Substitutions in a nanobody designed against a bacterial PqqD family protein

The target was a bacterial protein of the PqqD family, possibly a single domain of it. The site comprised a small β-sheet, its loops and a neighbouring helical surface. The binder was a nanobody of 126 residues, numbered sequentially rather than by an antibody scheme. All structures and changes in binding were computed, and none was measured.

Target sequence: MEFKKNVQVRKEKFGTVIFETLKEKVFVTNETGAEIIERLKEKKTPDVIVNELASLYGASKEAIANDVNCFIENMIDQEVLAR

Starting binder: QVQLQESGGGLVQAGGSLRLSCAASERTISDIDMGWFRQGPGKEREFAAAINRRNGKTYYADSVKGRFTISRDNDKNTVYLQMNSLKPDDTAVYYCAADDKDRRKSNGGVIVLNYWGQGTQVTVSS

In silico complex, binder last:
Amino acid sequence: MEFKKNVQVRKEKFGTVIFETLKEKVFVTNETGAEIIERLKEKKTPDVIVNELASLYGASKEAIANDVNCFIENMIDQEVLAR
Amino acid sequence: QVQLQESGGGLVQAGGSLRLSCAASERTISDIDMGWFRQGPGKEREFAAAINRRNGKTYYADSVKGRFTISRDNDKNTVYLQMNSLKPDDTAVYYCAADDKDRRKSNGGVIVLNYWGQGTQVTVSS
Repeated sequence: MEFKKNVQVRKEKFGTVIFETLKEKVFVTNETGAEIIERLKEKKTPDVIVNELASLYGASKEAIANDVNCFIENMIDQEVLAR
Repeated sequence: QVQLQESGGGLVQAGGSLRLSCAASERTISDIDMGWFRQGPGKEREFAAAINRRNGKTYYADSVKGRFTISRDNDKNTVYLQMNSLKPDDTAVYYCAADDKDRRKSNGGVIVLNYWGQGTQVTVSS
């Protein structure tokens, strides 16, 4: 799973801002989105991301998995990520 | 498709205040996410502020938090950026942006912005 070309990521205290410069789209995410983005940049799989974030937040893996999978699906739909 | 028209830019001394306006047409602002971006001389466009259409939650870049406030006036279909305690580094063209697309899927708290106004110049002198 790869970030598409012309994607720039800027970290903020609230989360992350993602600039997609080919189609001039911007995405503003919260801190959970920022943590997902960081791990995707490290080439971690969704399963690894879910495990790490569930531990980080002290939350159930099922709840985290829903958030992670929805986020990734949205980023694929928005052409920020490629399968 | 939403149309955006910025206004309210100008020349102001450091420490001063300005309020930028972004008048929207073709869409109701309560139905769309909106935000403000800026591009300083020789710099990349950067995020300033955004507001989520569903819950009204606001987001601010670290560089402007506490000084800038994004707000909406639904009667005028206009989004504002109140800028206080302005610094020379705030000098930029300020752009309003919006998401015009109907998205039934969960955004996961993500604001998407892909329609842009023409920009309004703000110049802060020392």

In the starting model, the binder's CDR3 loop ran along the target strand spanning Glu24 to Thr29. Binder Phe37, Phe47 and Trp116 in the framework, with Tyr59 in CDR2, covered nonpolar residues of the sheet and an adjoining loop. Each step modified the running best, initially the starting binder, and was compared with it.

Step 1. Histidine was put in place of Gly108, isoleucine in place of Val112 and tyrosine in place of Leu113, all in CDR3. Gly108 had grazed target Asn30, Val112 had rested on target Phe27, and Leu113 had paired its backbone with target Val26. Together, the substitutions were predicted to yield a looser binder. The new side chains reached target Cys70, Gln78 and Val28, respectively, but binder Tyr59 left Val28 and binder Asp62 lost its hydrogen bond to target Lys13. The added bulk may have unsettled the fit, though no single substitution could be blamed.

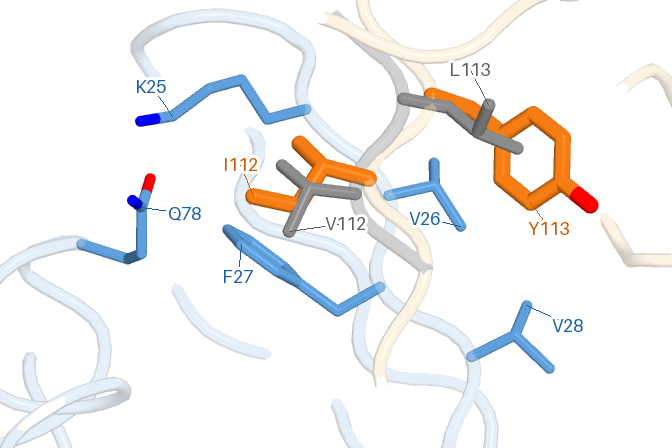
Tyrosine in place of Leu113 and isoleucine in place of Val112 near target Val26, Phe27, Val28 and Gln78, with old side chains gray, new ones orange and target residues blue. Only one of the repeated predictions is pictured each time, with dashes for its possible hydrogen bonds; some don't hold up in repeat predictions, and the text doesn't count them.

Step 2. Glycine was put in place of Leu113, whose backbone was hydrogen-bonded to target Val26. The modelled complex was likely looser than with the running best. The binder shifted and the bond to Val26 disappeared, while binder Val112 left target Phe27, despite a new salt bridge from binder Asp99 to target Lys25. Glycine's flexibility probably made the extended strand harder to hold in place.

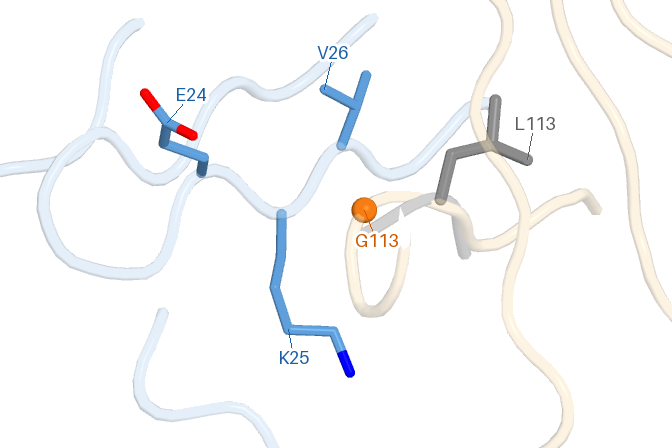
Glycine in place of Leu113, with target Glu24, Lys25 and Val26.

Step 3. Glutamate was put in place of CDR3 Arg103, which only brushed target Gln78. Predicted affinity matched that of the running best. Glu103 made no lasting contact with the target, and tolerance of the charge reversal suggested a peripheral position.

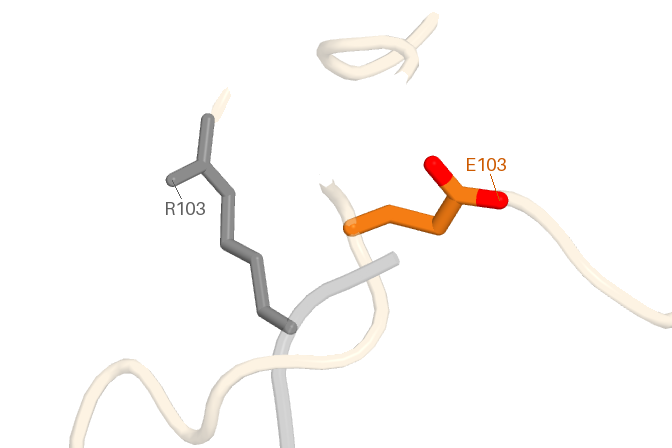
Glutamate in place of Arg103, with the old binder laid onto the new pose and no target residue near enough to draw.

Step 4. Tryptophan was put in place of CDR2 Tyr59, which lay against target Phe14 and Val28. The prediction was for a probably worse binder. Trp59 kept the same partners, and binder Glu46 gained a salt bridge to target Arg10, so the contacts did not explain the decline.

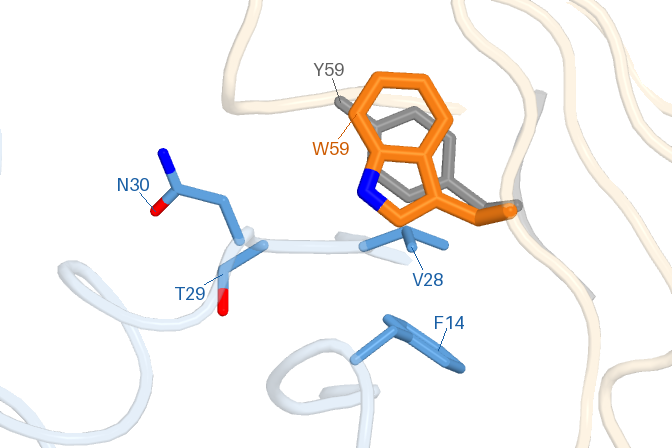
Tryptophan in place of Tyr59, with target Phe14, Val28, Thr29 and Asn30.

Step 5. Proline was put in place of CDR3 Ile111, which met target Val28 through both backbone hydrogen bonding and side-chain packing. This substitution was predicted to yield a far looser binder, and the complex could not be modelled reliably. Proline lacks an amide hydrogen and restricts the backbone, so it probably disrupted pairing with the target strand.

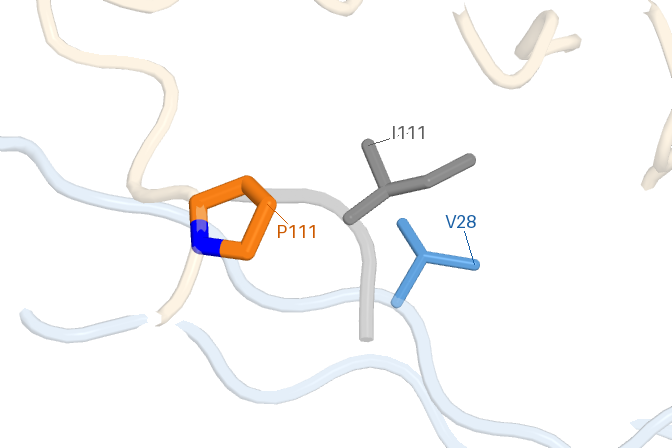
Proline in place of Ile111 beside target Val28, with the variant laid onto the earlier design's pose.

Step 6. Threonine was put in place of CDR3 Val110, which touched target Phe27, Thr29 and Phe71. The modelled complex was likely no different in strength from the running best. Thr110 retained only Phe27. Threonine has nearly the shape of valine, and the lost contacts apparently contributed little.

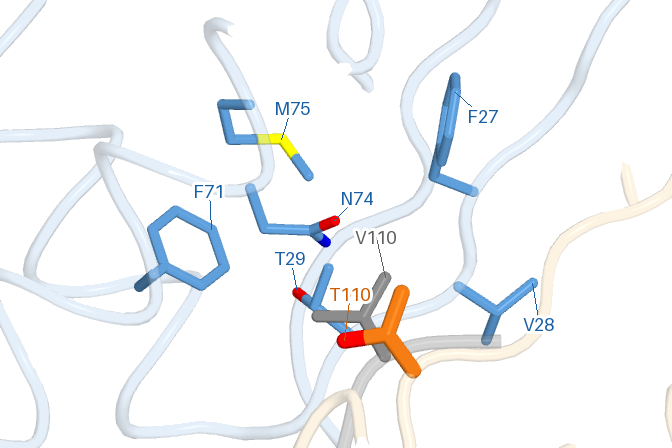
Threonine in place of Val110, with target Phe27, Thr29 and Phe71.

Step 7. Proline was put in place of Val112, which rested on target Phe27. Predicted affinity fell sharply relative to the running best. Pro112 still touched Phe27, and binder Val110 reached target Met75, but binder Tyr59 left target Val28 and binder Asp62 lost its hydrogen bonds to target Glu12 and Lys13. A proline between the backbone-paired residues 111 and 113 may have distorted the strand and tilted the rest of the binder.

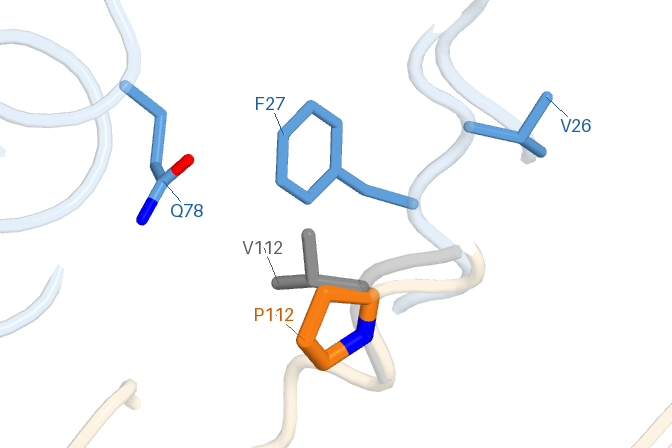
Proline in place of Val112, with target Val26, Phe27 and Gln78.

Step 8. Tryptophan was put in place of Arg103, tyrosine in place of Ile111 and isoleucine in place of Val112. The original residues had, respectively, brushed target Gln78, paired with Val28 and rested on Phe27. The prediction was for a much worse binder, with no dependable placement on the target. Crowding along the paired strand was a plausible cause, but the substitutions could not be separated.

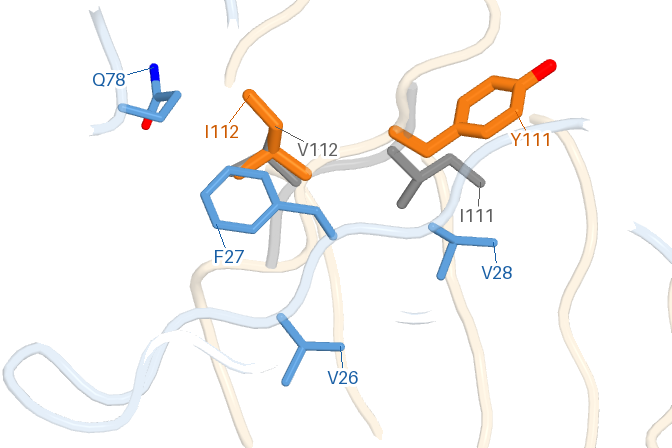
Isoleucine in place of Val112 and tyrosine in place of Ile111, with target Val26, Phe27, Val28 and Gln78.

Step 9. Tyrosine was put in place of Val112, the neighbour of target Phe27. Applied alone, it was predicted to yield a far looser binder. Tyr112 kept Phe27 and reached target Gln78, while binder Lys105 gained a salt bridge to target Glu73. These gains left the decline unexplained. Together with the proline result, it suggested a need for a compact, strand-favouring residue.

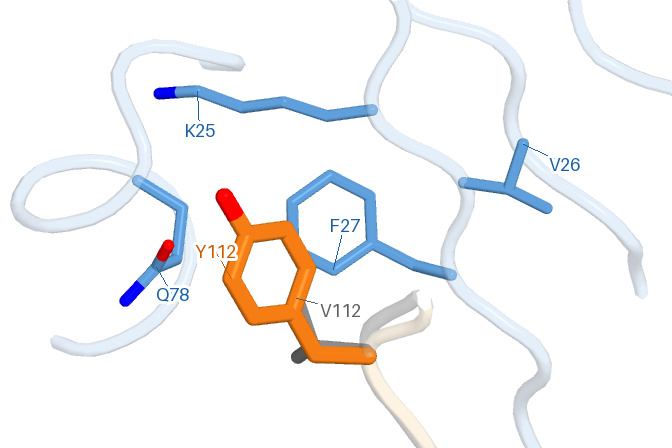
Tyrosine in place of Val112, with target Lys25, Val26, Phe27 and Gln78.

Step 10. Histidine was put in place of Arg103, at the fringe of target Gln78. The modelled complex was likely as tight as with the running best. His103 had no persistent partner, and the salt bridge from binder Glu46 to target Arg10 reappeared without evident benefit. Position 103 again seemed to contribute little.

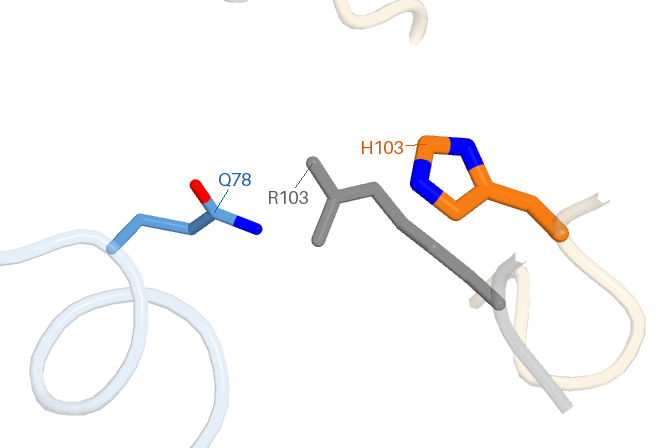
Histidine in place of Arg103, with target Gln78.

Step 11. Tyrosine was put in place of both Lys105 and Asn107, and proline in place of Gly108, all in CDR3. Lys105 had no stable target contact, while Asn107 and Gly108 grazed target Asn74 and Asn30, respectively. Predicted affinity was about unchanged. Tyr107 settled against Asp67 and Phe71 of the target helix, Tyr105 skimmed Asn74, and Pro108 had no regular partner. This stretch appeared more permissive than the paired strand, although opposing effects could have cancelled.

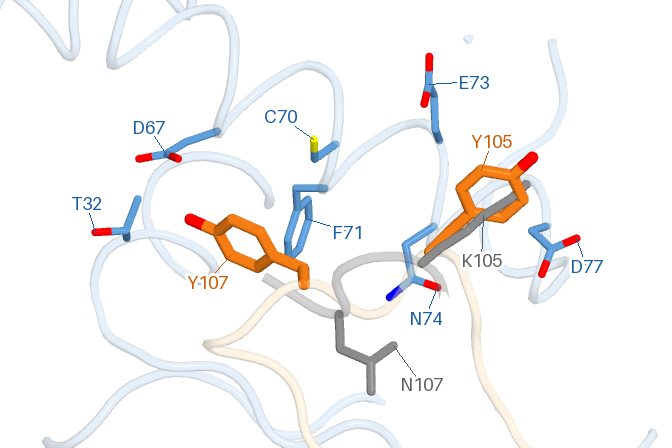
Tyrosine in place of Asn107 and Lys105, with target Asp67, Cys70, Phe71 and Asn74.

Step 12. Serine was put in place of CDR3 Asn114, which lay against target Lys25. The prediction was for a probably better binder, and this variant became the running best. Ser114 kept the same contact, so no new interaction accounted for the gain. A smaller polar side chain may simply have fitted more easily at the end of the paired strand.

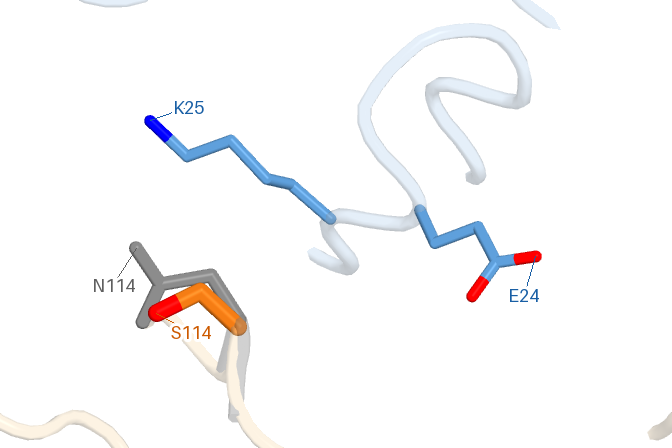
Serine in place of Asn114, with target Glu24 and Lys25.

Step 13. Valine was put in place of Ile111, which was paired with and packed against target Val28. On the Ser114 binder, this was predicted to loosen binding. Val111 preserved both kinds of contact. Being shorter by one carbon, it may have buried less nonpolar surface in this pose.

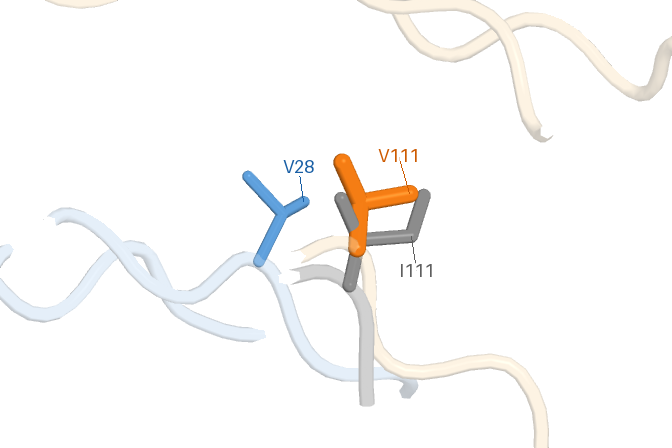
Valine in place of Ile111, with target Val28.

Step 14. Histidine was put in place of Tyr59, valine in place of Leu113 and alanine in place of Ser114. Tyr59 had touched target Phe14 and Val28, Leu113 had paired with Val26, and Ser114 had lain against Lys25. The complex was predicted to be far looser than with the running best, and no trustworthy structure emerged. Separate parts of the interface had changed at once, leaving the cause unresolved.

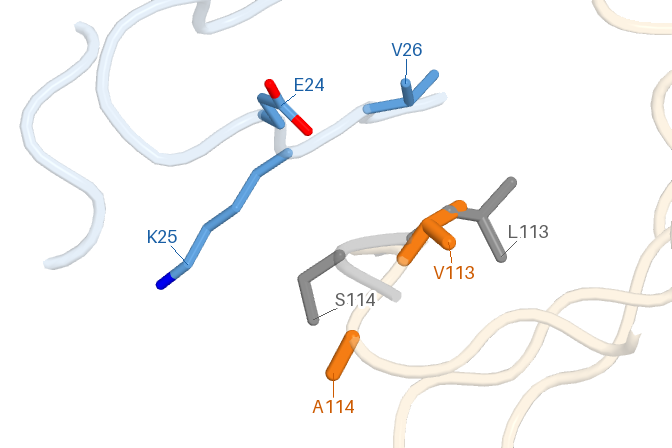
Valine in place of Leu113 and alanine in place of Ser114, with target Glu24, Lys25 and Val26.

Step 15. Tyrosine was put in place of Ser114, beside target Lys25. Predicted affinity decreased greatly. Tyr114 still touched Lys25, but binder Ile111 no longer packed against target Val28. The large ring probably disturbed the strand's seating, consistent with the advantage of serine over asparagine.

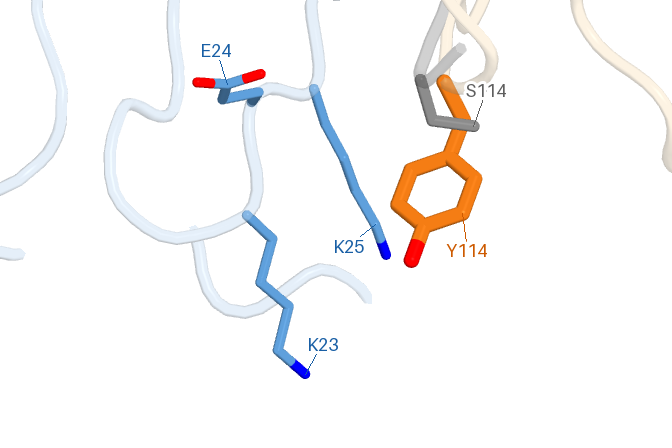
Tyrosine in place of Ser114, with target Lys23, Glu24 and Lys25.

Step 16. Asparagine was put in place of CDR3 Gly109, which had only a marginal contact with target Val28. The prediction was for a probably better binder, and Asn109 joined Ser114 in the running best. Asn109 formed backbone and side-chain hydrogen bonds with target Asn30 and packed against Asn30, Thr32 and Phe71. Binder Asn107 also bonded to the backbone of target Asp67, although binder Asp62 lost its bond to target Lys13. A side chain here apparently filled space that glycine had left empty between strand and helix.

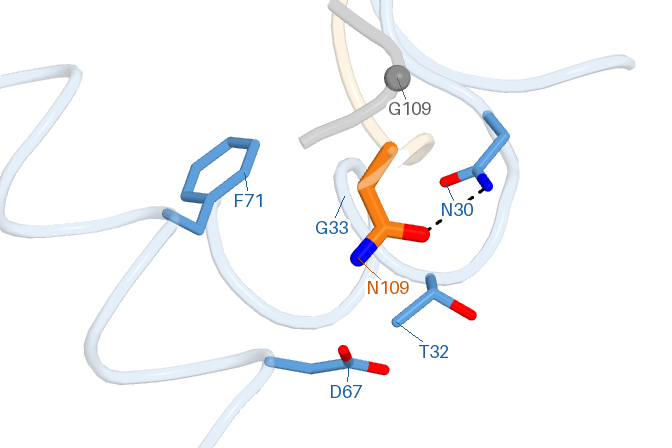
Asparagine in place of Gly109, with target Asn30, Thr32, Asp67 and Phe71.

Step 17. Serine was put in place of Gly108, which grazed target Asn30. This was predicted to yield a binder equivalent to the running best. The Ser108 backbone hydrogen-bonded to Asn30, while binder Asn107 lost its bond to target Asp67, and the exchange presumably balanced out.

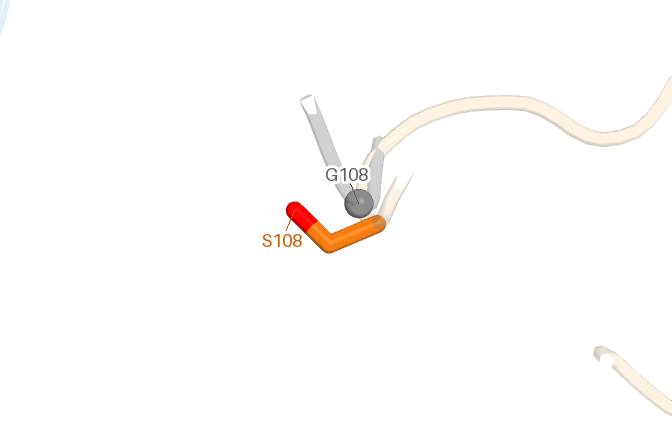
Serine in place of Gly108, with no target residue near enough to draw.

Step 18. Lysine was put in place of Asn107, isoleucine in place of Asn109 and valine in place of Ile111. Asn107 had bonded to target Asp67 and touched Cys70, Asn109 had engaged Asn30, Thr32 and Phe71, and Ile111 had paired with Val28. The modelled complex was likely far tighter than with the running best, and all three substitutions were carried forward.

The binder shifted on the target. Lys107 formed a salt bridge with Asp67, Ile109 packed against Phe71 and Met75, and Val111 stayed paired with Val28. In the framework, Arg45 and Glu46 gained salt bridges to target Glu24 and Arg10, while Glu44 lost its bridge to Arg10, and Phe37 and Phe47 left target Phe19 and Val28. Charge pairing and nonpolar packing on the helix plausibly drove the gain, but no substitution could be credited individually. Valine at 111 had been unfavourable alone, so it was either outweighed or better suited to the new pose.

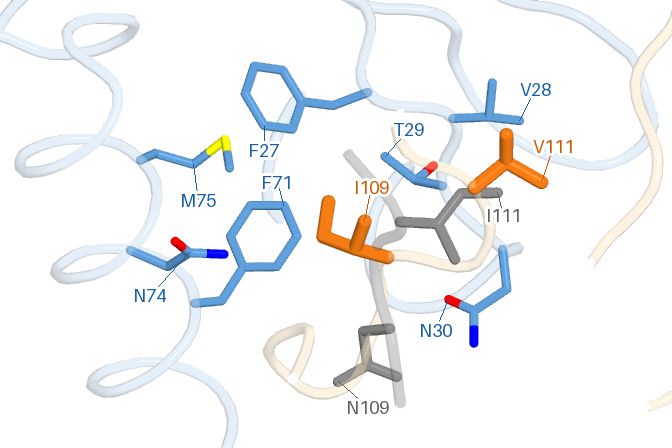
Isoleucine in place of Asn109 and valine in place of Ile111, with target Val28, Asn30, Phe71 and Met75.

Step 19. Valine was put in place of Ile109, which lay against target Phe71 and Met75. Predicted affinity matched that of the running best, and isoleucine was retained. Val109 kept Phe71 but not Met75, and binder Ser106 lost a hydrogen bond to target Asn74. Neither lost contact seemed essential, whereas Phe71 was a partner common to asparagine, isoleucine and valine at this position.

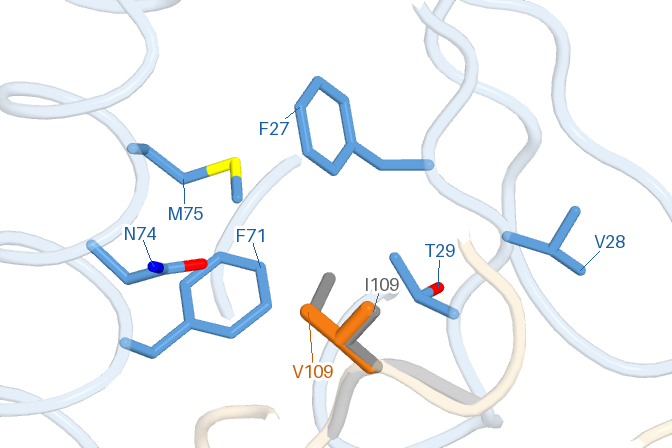
Valine in place of Ile109, with target Phe27, Phe71, Asn74 and Met75.

The best design overall was that of step 18, which differed from the start by Lys107, Ile109, Val111 and Ser114. It was predicted to bind far better than the starting binder, and its interface was modelled with confidence.

Final binder: QVQLQESGGGLVQAGGSLRLSCAASERTISDIDMGWFRQGPGKEREFAAAINRRNGKTYYADSVKGRFTISRDNDKNTVYLQMNSLKPDDTAVYYCAADDKDRRKSKGIVVVLSYWGQGTQVTVSS

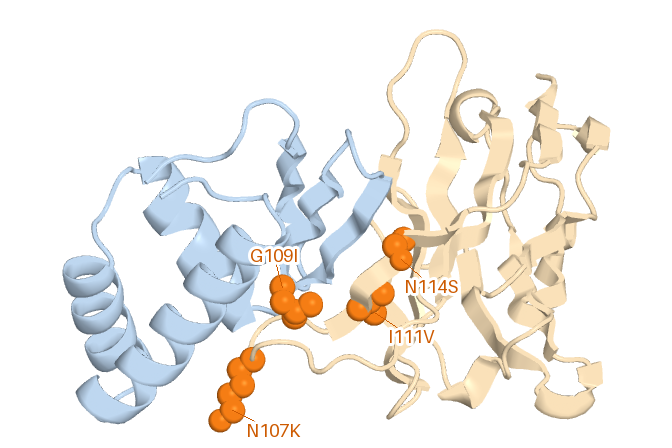
The whole final complex, with the target pale blue, the binder pale orange and the side chains that differ from the start as orange spheres.

The predictions favoured a binder whose CDR3 paired with the target strand, through the backbones of residues 110 and 111 at target Val28 and residue 113 at target Val26. The preferred side chains were aliphatic at 111, valine at 112 against target Phe27, leucine at 113 and a small serine at 114 beside target Lys25. Toward the helix, they favoured a side chain at 109 that reached target Phe71, with isoleucine and valine equivalent. The best combination also placed lysine at 107 opposite target Asp67.

Around this core, binder Phe37, Phe47, Tyr59 and Trp116 covered the nonpolar patch of target Phe14, Val17, Phe19 and Val26, while binder Arg45 and Glu46 complemented target Glu24 and Arg10. Positions 103 and 108 tolerated some variation, and 110 accepted threonine. The predictions disfavoured proline at 111 or 112, glycine at 113, tyrosine at 112 or 114 and tryptophan at 59, and additional contacts did not make up for a poor fit along the paired strand.